A lone arginine stood out in the binding site on glutamyl-tRNA synthetase from Mycoplasmatota, a single positive side chain among many acidic ones. The site lay mostly on β-strands and also exposed a few hydrophobic residues. The starting binder was a helical miniprotein of 82 residues.

Target sequence: MTVNFKSNFVQNGNDFEVAFKAPLLQEDEFEGAKVIEFIDPERKIVNRFEFGEKEILIIAGPSSIQLVLDETVDNEYPVEGKFMPIVTFMKEYNKEENLFEFKYELLSTRGDEIGKFHITISIEE

Starting binder sequence: NEEELRAIRRIFLILTRLYPEFRGNYRFVRELARRLYEELRRRGFSFSEFSRNPEARERILEALRERGIDPEEEYREFLARN

Predicted structure:
Amino acid sequence: MTVNFKSNFVQNGNDFEVAFKAPLLQEDEFEGAKVIEFIDPERKIVNRFEFGEKEILIIAGPSSIQLVLDETVDNEYPVEGKFMPIVTFMKEYNKEENLFEFKYELLSTRGDEIGKFHITISIEE
Amino acid sequence: NEEELRAIRRIFLILTRLYPEFRGNYRFVRELARRLYEELRRRGFSFSEFSRNPEARERILEALRERGIDPEEEYREFLARN
């Protein structure tokens, strides 16, 4: 099975896109959340996503992020060997059996926008 | 309850940040997160301070180590069994 990953994001007023296909390394379920793992082919790191009903956990290299639909969530982001406090807010989340689409914002603890992300993950045979 | 499970998942993510060497052994990290949550509640440590304040978090972790909850030691023991 193959994972199709696409991330569109905005940083400093510039639009970026990361897109790739990777083999599905693991598909599982934990506490009602669908768990998938795959390797980012450019960075050579394992990406783990846990898709709950209204919550997504993302573990990708040094990043470990919690997203909750329509809620601000305190998180930490790795910067130069340290962790910077940040806030996440997930605006949209569509979950189907083999398709996960979500949009979230990263904010400073003062509420300043750091970035916007639109991620689509699909699984095909 | 859902609030409790969400807090445990937050500790789980914190553990993956603090101890990147634990990644790949998520069953261990999940069990450790549950025990840390229970200890924070039982001993009256602030979950908000633990989750939001790195300096307070380090002091809480040190206090837990003195009481026999040492994440790195437990991980070494886990590896020795598996």
């Amino acid at each position: 099975m193959t994972v199709n990953f696409k991330s569109n994001f905005v940083q400093n007023g510039n639009d970026f896109e990361v897109a790739f296909k990777a083999p599905l390394l693991q598909e599982d379920e934990f506490e009602g959340a669908k768990v998938i793992e795959f390797i980012d082919p450019e960075r050579k790191i394992v990406n783990r996503f846990e898709f709950g009903e209204k919550e997504i956990l993302i573990i990708a290299g040094p990043s470990s992020i919690q997203l909750v639909l329509d809620e601000t969530v305190d998180n930490e982001y790795p910067v130069e060997g340290k962790f910077m406090p940040i806030v996440t807010f997930m605006k949209e989340y569509n979950k189907e059996e083999n398709l996960f689409e979500f949009k979230y914002e990263l904010l400073s603890t003062r509420g300043d926008e750091i970035g916007k992300f639109h991620i689509t993950i699909s699984i095909e045979e | 309850n859902e609030e409790e499970l969400r807090a445990i998942r937050r500790i789980f993510l914190i553990l993956t940040r603090l101890y990147p060497e634990f990644r790949g052994n998520y069953r261990f990290v999940r069990e450790l997160a549950r025990r840390l949550y229970e200890e924070l509640r039982r001993r009256g440590f602030s979950f908000s301070e633990f989750s939001r304040n790195p300096e307070a978090r380090e002091r809480i972790l040190e206090a837990l180590r003195e009481r026999g909850i040492d994440p790195e030691e437990e991980y070494r023991e886990f590896l020795a069994r598996n």

Every structure and binding outcome described here came from computation, not from measurement.

Binder helix 1 lay across the strands, setting F12 and L13 against target L57 and I59. From helix 2, Y26 rested on target R48 and I59, while several binder arginines paired with the surrounding acids. Each variant was made from the best design so far and compared with it.

## Variant 1: positions 5 and 12

Predicted binding deteriorated after L5→Q + F12→M. Position 5 only grazed target E31 with either side chain. F12 had packed against target L57 and I59, whereas methionine scarcely reached them, so a flexible chain may have covered this patch less well than a ring. Neither mutation was kept.

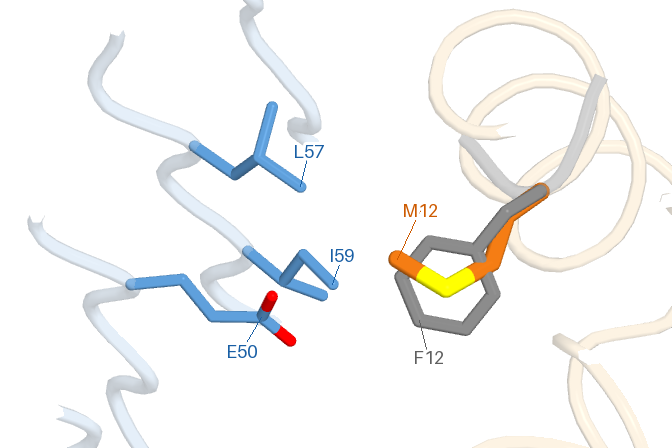
F12→M, with the old side chain in gray, the new one in orange and target E50, L57 and I59 in blue. Throughout, dashed lines are the polar contacts of just the one model drawn; a bond that most other predictions lack is treated as absent in the text.

## Variant 2: positions 17 and 27

R17→I + R27→E rendered the binder more potent in the prediction. On helix 1, isoleucine gave up the arginine's salt bridge to target E76 and its hydrogen bond to the target S64 backbone, but still packed against S64 and F83. Binder R10 gained a hydrogen bond to target N75, and position 27 had no steady contact either way. A nonpolar neighbour may have suited target F83, although the mutations were not tested separately. Both were carried forward.

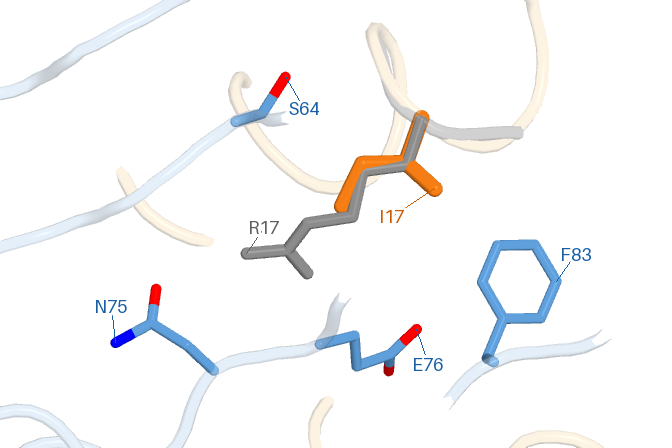
R17→I beside target S64, N75, E76 and F83.

## Variant 3: position 26

Once Y26→R was in the sequence, expected affinity was far lower. The tyrosine had lain against target R48 and I59, and the variant could not be placed reliably on the target. Arginine probably sacrificed the ring's packing while bringing a like charge close to target R48. The tyrosine stayed.

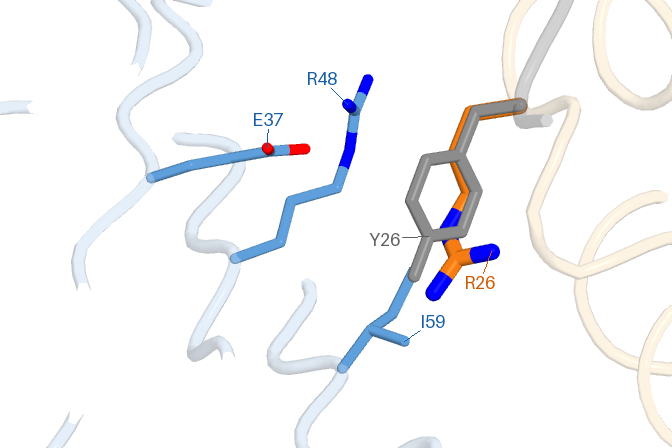
Y26→R near target E37, R48 and I59.

## Variant 4: four arginines

Modelled binding deteriorated sharply after R6→H + R9→L + R52→Y + R57→Y. These arginines had formed salt bridges with target E71, E55, D74 and E76, respectively, and no dependable complex emerged without them. Removing so much positive charge opposite an acidic surface was the likely cause, though each residue's share was unknown. All four arginines were retained.

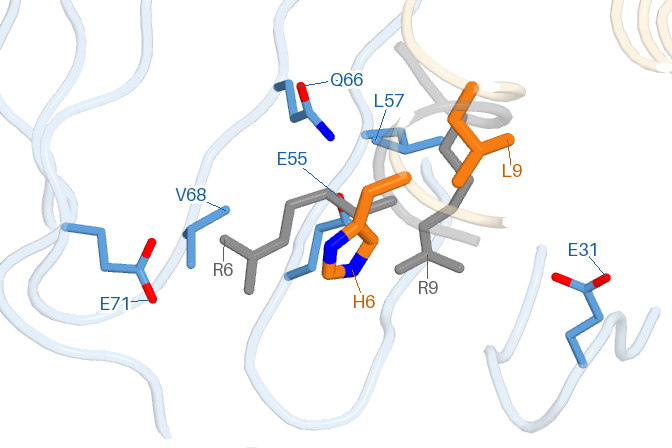
R9→L and R6→H, laid onto the earlier design's pose, near target E55, L57, V68 and E71.

## Variant 5: positions 12 and 26

F12→L + Y26→E left the binder far less potent by computation. Both rings had touched target I59, and with both gone the binding mode became uncertain. Glutamate might have paired with target R48, but it was presumably a poor cover for the neighbouring isoleucine. The pair was discarded.

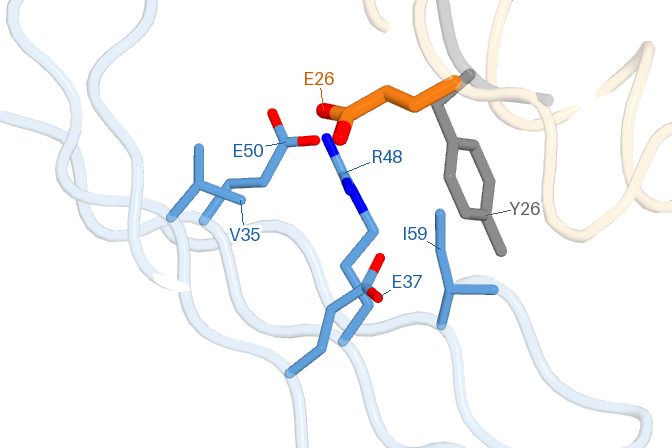
Y26→E, laid onto the earlier design's pose, near target E37, R48, E50 and I59.

## Variant 6: positions 13 and 17

With L13→F + I17→R in place, predicted affinity was much lower, and no convincing complex formed. L13 had nestled among target L57, I59, S64 and Q66, while I17 had touched target S64 and F83. Because the starting design had docked with R17, suspicion fell mainly on the phenylalanine, which may have been too bulky for the leucine's space. Neither mutation was adopted.

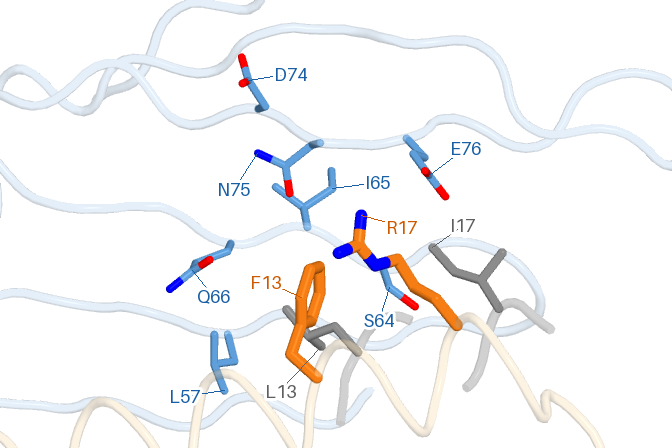
L13→F and I17→R with target L57, S64, Q66 and E76.

## Variant 7: position 12

Computed binding improved after F12→Y. The ring still lay on target L57 and I59, now also touched target E50, and used its new hydroxyl to hydrogen-bond with target R48 and E50. Binder R30 picked up a salt bridge to target E31 as well. Tyrosine appeared to suit this border between hydrophobic and charged surface, keeping the packing that methionine had lost while engaging the polar rim. It was carried forward.

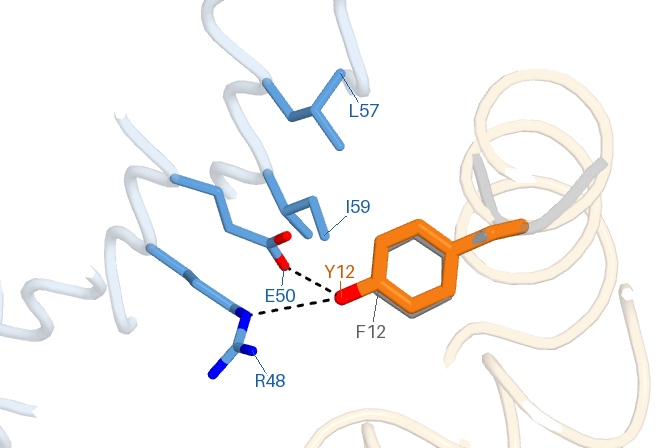
F12→Y among target R48, E50, L57 and I59.

## Variant 8: position 52

R52→Y was predicted to make the binder less potent. On helix 3, tyrosine still leaned against target D74 but could not replace the salt bridge, and a new contact between binder P54 and target F83 did not compensate. Charge seemed to matter more here than simple contact, and R52 stayed.

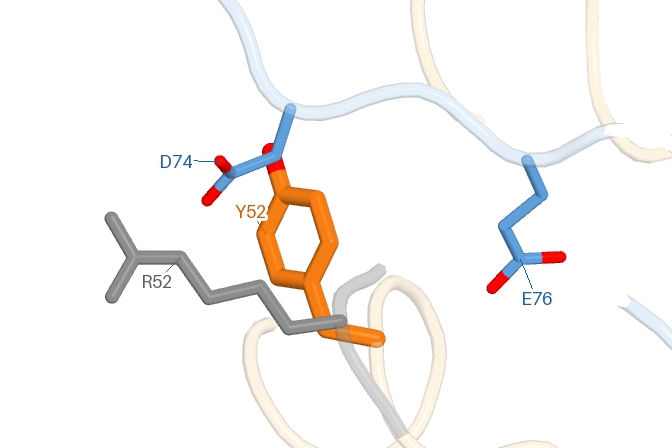
R52→Y beside target D74 and E76.

## Variant 9: positions 6, 17, 26 and 38

Once R6→E + I17→K + Y26→I + E38→R were introduced, expected affinity was far lower, with no trustworthy placement of the binder. The set reversed the charge facing target E71, put a charge beside target F83 and removed the ring from target R48 and I59. Any of these could have hurt, whereas E38 had no steady contact to lose. The set was dropped.

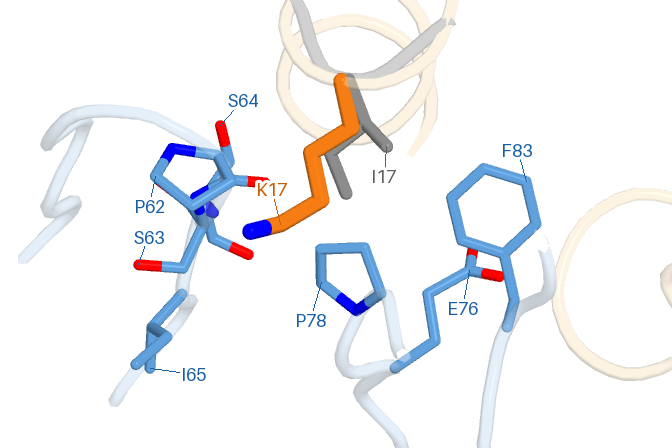
I17→K, laid onto the earlier design's pose, near target S64, E76, P78 and F83.

## Variant 10: positions 27 and 38

Predicted binding improved after E27→R + E38→R, both on helix 2. Where E27 had made no lasting contact, the restored arginine formed a salt bridge with target D28, hydrogen-bonded to the backbone of target E29 and packed against target F30. R38 stayed clear of the interface. The gain could have come from these contacts, from a more positive binder facing an acidic site, or from both. The two arginines were kept.

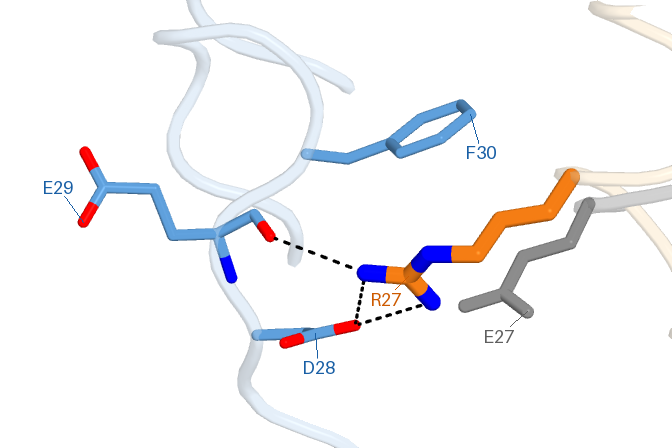
E27→R with target D28, E29 and F30.

## Variant 11: positions 21 and 29

E21→R + V29→A left the binder about equally potent in the model. Neither position, one in a loop and one on helix 2, held on to the target before or after. Small shifts elsewhere may have cancelled out: binder I17 gained contact with target P62 and S63, for example, while binder T16 lost its hydrogen bond to target S64. The best design so far was unchanged.

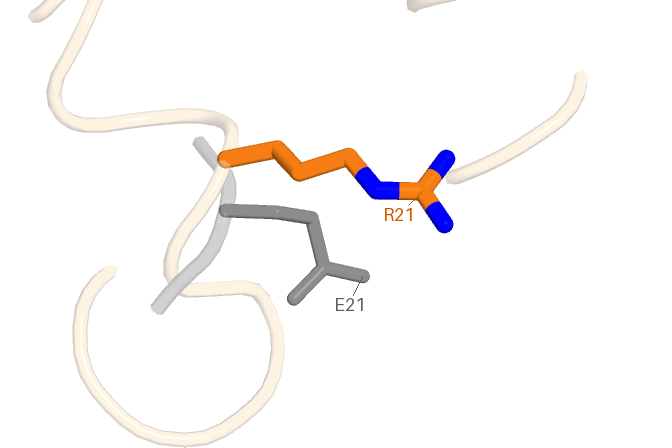
E21→R, with no target residue close enough to be drawn.

## Variant 12: positions 10, 13, 23 and 26

With R10→H + L13→Y + R23→W + Y26→D in the sequence, computed affinity was far lower, and the complex could not be modelled with confidence. R10 had hydrogen-bonded to target D74 and N75, R23 had bonded to the backbone of target G61, and L13, R23 and Y26 had all touched target I59. Too much changed together to single out a cause, and none of it was kept.

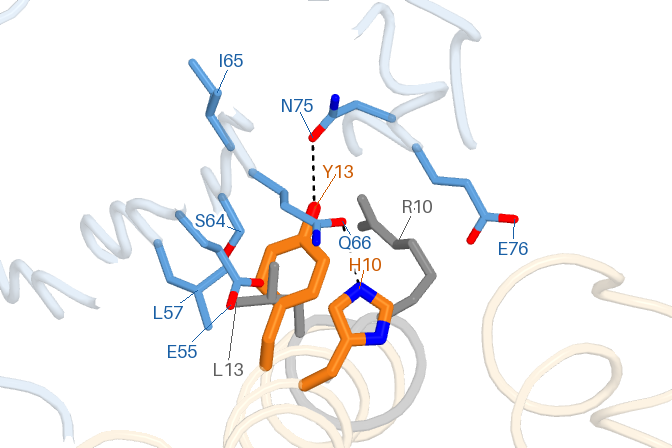
L13→Y and R10→H near target L57, S64, Q66 and N75.

## Variant 13: position 54

Modelled binding remained comparable after P54→S. On helix 4, serine touched target F83 as proline had, which suggested that this contact did not require the proline ring. The mutation was not taken up.

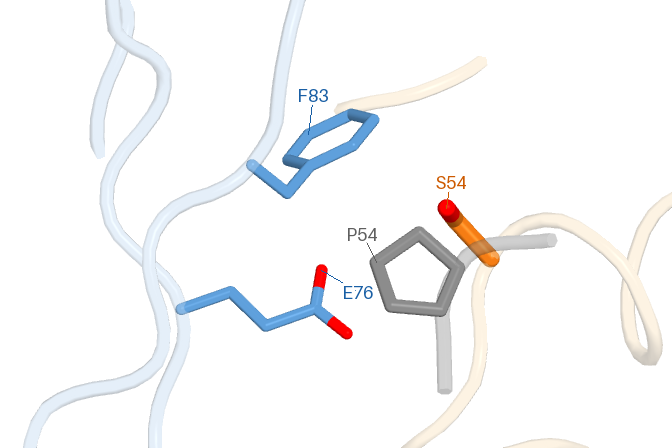
P54→S beside target E76 and F83.

## Variant 14: positions 29 and 54

V29→A + P54→S gave a binder of about the same predicted potency. Position 29 again stayed off the target, and this time binder S54 and L18 both lacked steady contact with target F83. Binder T16 lost its bond to target S64, while binder R6 gained a backbone hydrogen bond to target Q66 and binder I17 reached target S63. These small contacts seemed able to trade off at little cost. The variant was set aside.

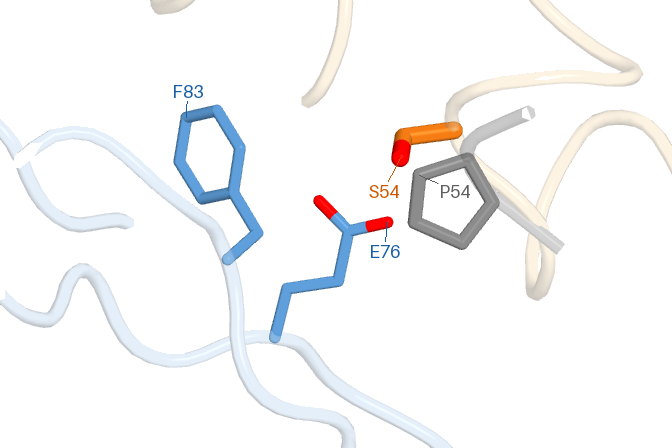
P54→S in this variant, with target E76 and F83.

## Variant 15: positions 13, 17, 51 and 57

Once L13→N + I17→V + S51→A + R57→Q were in place, expected affinity was much lower. Asparagine hydrogen-bonded to target S64 but lost the leucine's packing on target I59 and Q66. Valine no longer reached target P78, alanine lost a faint touch on target E76, and glutamine reduced the salt bridge with E76 to a hydrogen bond. The new polar bonds probably could not repay the lost packing and charge. The variant was rejected.

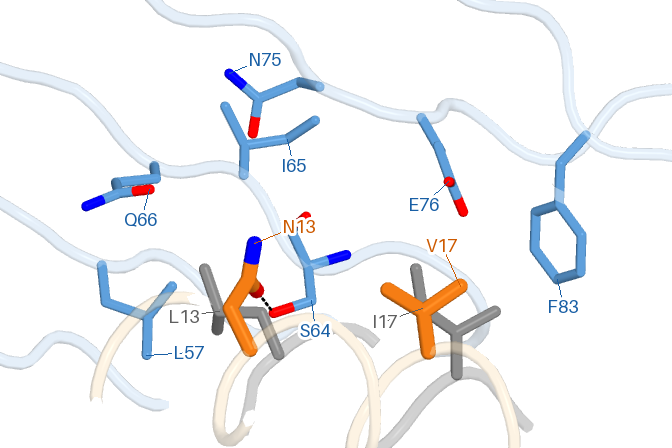
L13→N and I17→V with target L57, S64, Q66 and F83.

## Variant 16: position 10

Predicted binding deteriorated steeply after R10→W. The arginine had hydrogen-bonded to target N75 and the backbone of target D74, whereas tryptophan merely rested on target N75 and E76. Packing on target V68, I59 and F83 also thinned elsewhere. The position appeared to want a slender hydrogen-bond donor, and the large ring may have nudged the binder out of place. It was not kept.

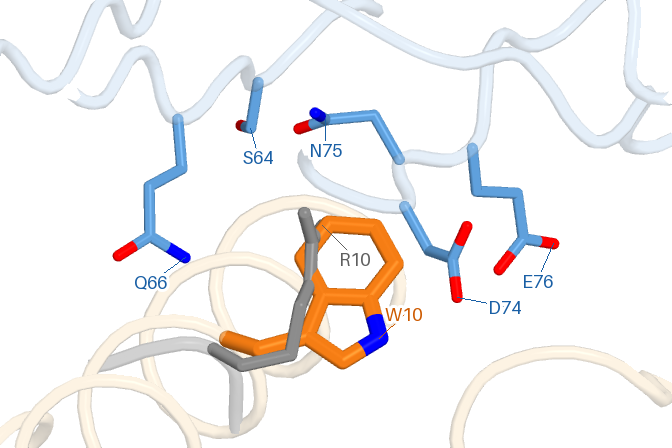
R10→W near target Q66, D74, N75 and E76.

## Variant 17: positions 5, 10, 17 and 54

L5→Q + R10→K + I17→Y + P54→S rendered the binder more potent by computation. Lysine preserved the bonds to target D74 and N75 and added one to target Q66. Tyrosine packed against target S64, E76 and F83 and hydrogen-bonded to E76, combining a nonpolar surface like isoleucine's with a polar tip. Binder Y12 also reached target F30.

Q5 made no steady contact, and S54, neutral on its own earlier, kept the touch on target F83. Positions 10 and 17 were therefore the likelier contributors, though neither was isolated. All four mutations were carried forward.

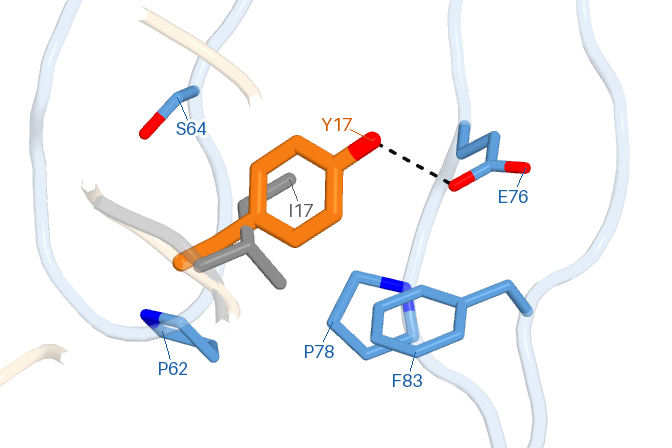
I17→Y among target P62, S64, E76, P78 and F83.

## Variant 18: positions 9, 30, 51 and 57

With R9→K + R30→S + S51→I + R57→N introduced, modelled affinity was far lower. K9 paired with target E31 instead of E55, and S30 kept only a hydrogen bond to target E31 where arginine had bridged to both E31 and E50. N57 traded the salt bridge with target E76 for contact with F83, and I51 only brushed target D74. Binder K10 and Y12 lost contacts too. The weakened network of salt bridges was a plausible cause, and the set was discarded.

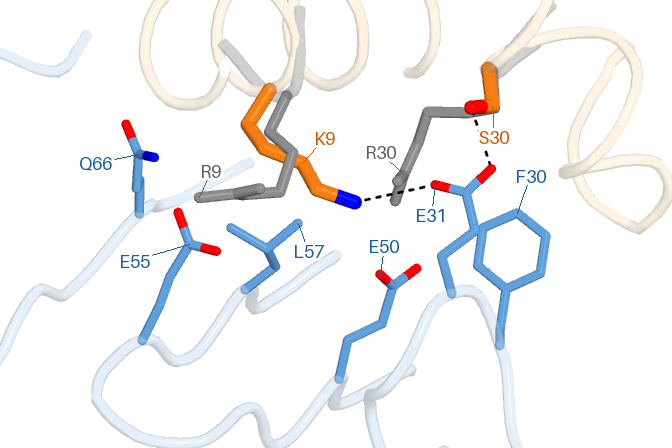
R30→S and R9→K near target F30, E31, E50 and E55.

## Variant 19: positions 26 and 30

Computed binding deteriorated greatly after Y26→G + R30→G, and no reliable complex was found. Y26 had covered target F30, R48 and I59, while R30 had paired with target E31 and E50. Glycine offered no side chain for either task and may also have loosened helix 2. Both residues were left as they were.

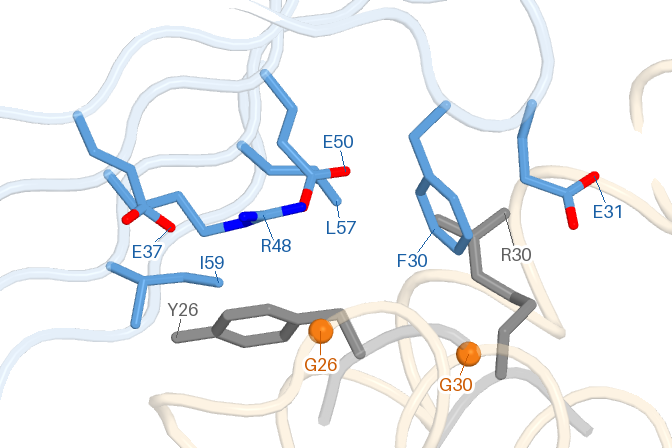
R30→G and Y26→G with target F30, E31, R48, E50 and I59.

## The resulting design

The best design overall was variant 17, which differed from the start by L5→Q + R10→K + F12→Y + R17→Y + E38→R + P54→S. It was predicted to bind far better than the starting design, and its interface was modelled with confidence.

Final binder sequence: NEEEQRAIRKIYLILTYLYPEFRGNYRFVRELARRLYRELRRRGFSFSEFSRNSEARERILEALRERGIDPEEEYREFLARN

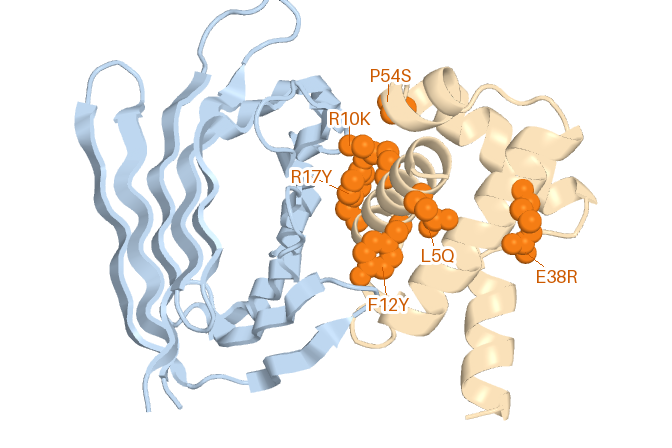
The whole final complex, with the target in pale blue, the binder in pale orange and the side chains that differ from the start as orange spheres.

## What this target wanted

The predictions favored a hydrophobic centre over target L57 and I59, built from binder Y12, L13 and Y26. Position 12 did best with a ring whose hydroxyl could reach target E50. Every variant that replaced L13 or Y26 fared far worse, although only Y26→R was tested alone. On the other side of the site, the best design used tyrosine at binder position 17 to pack on target F83 and bond to target E76. Position 10 suited a long, flexible donor, lysine or arginine, directed at target D74 and N75.

Around this centre, the predictions favored positive charge. Binder R6 faced target E71, R9 faced E55, R30 faced E31 and E50, R52 faced D74, and R57 faced E76. Arginines at binder positions 27 and 38 helped as a pair, while positions 21, 29 and 54 tolerated the changes tried.

The clearest things to avoid were arginine at position 26, next to the target's own arginine, a bulky ring at position 10, and giving up a salt bridge for mere contact, as at position 52. Larger or polar replacements for L13 and the removal of several rim arginines at once were also disfavored in the combinations tried.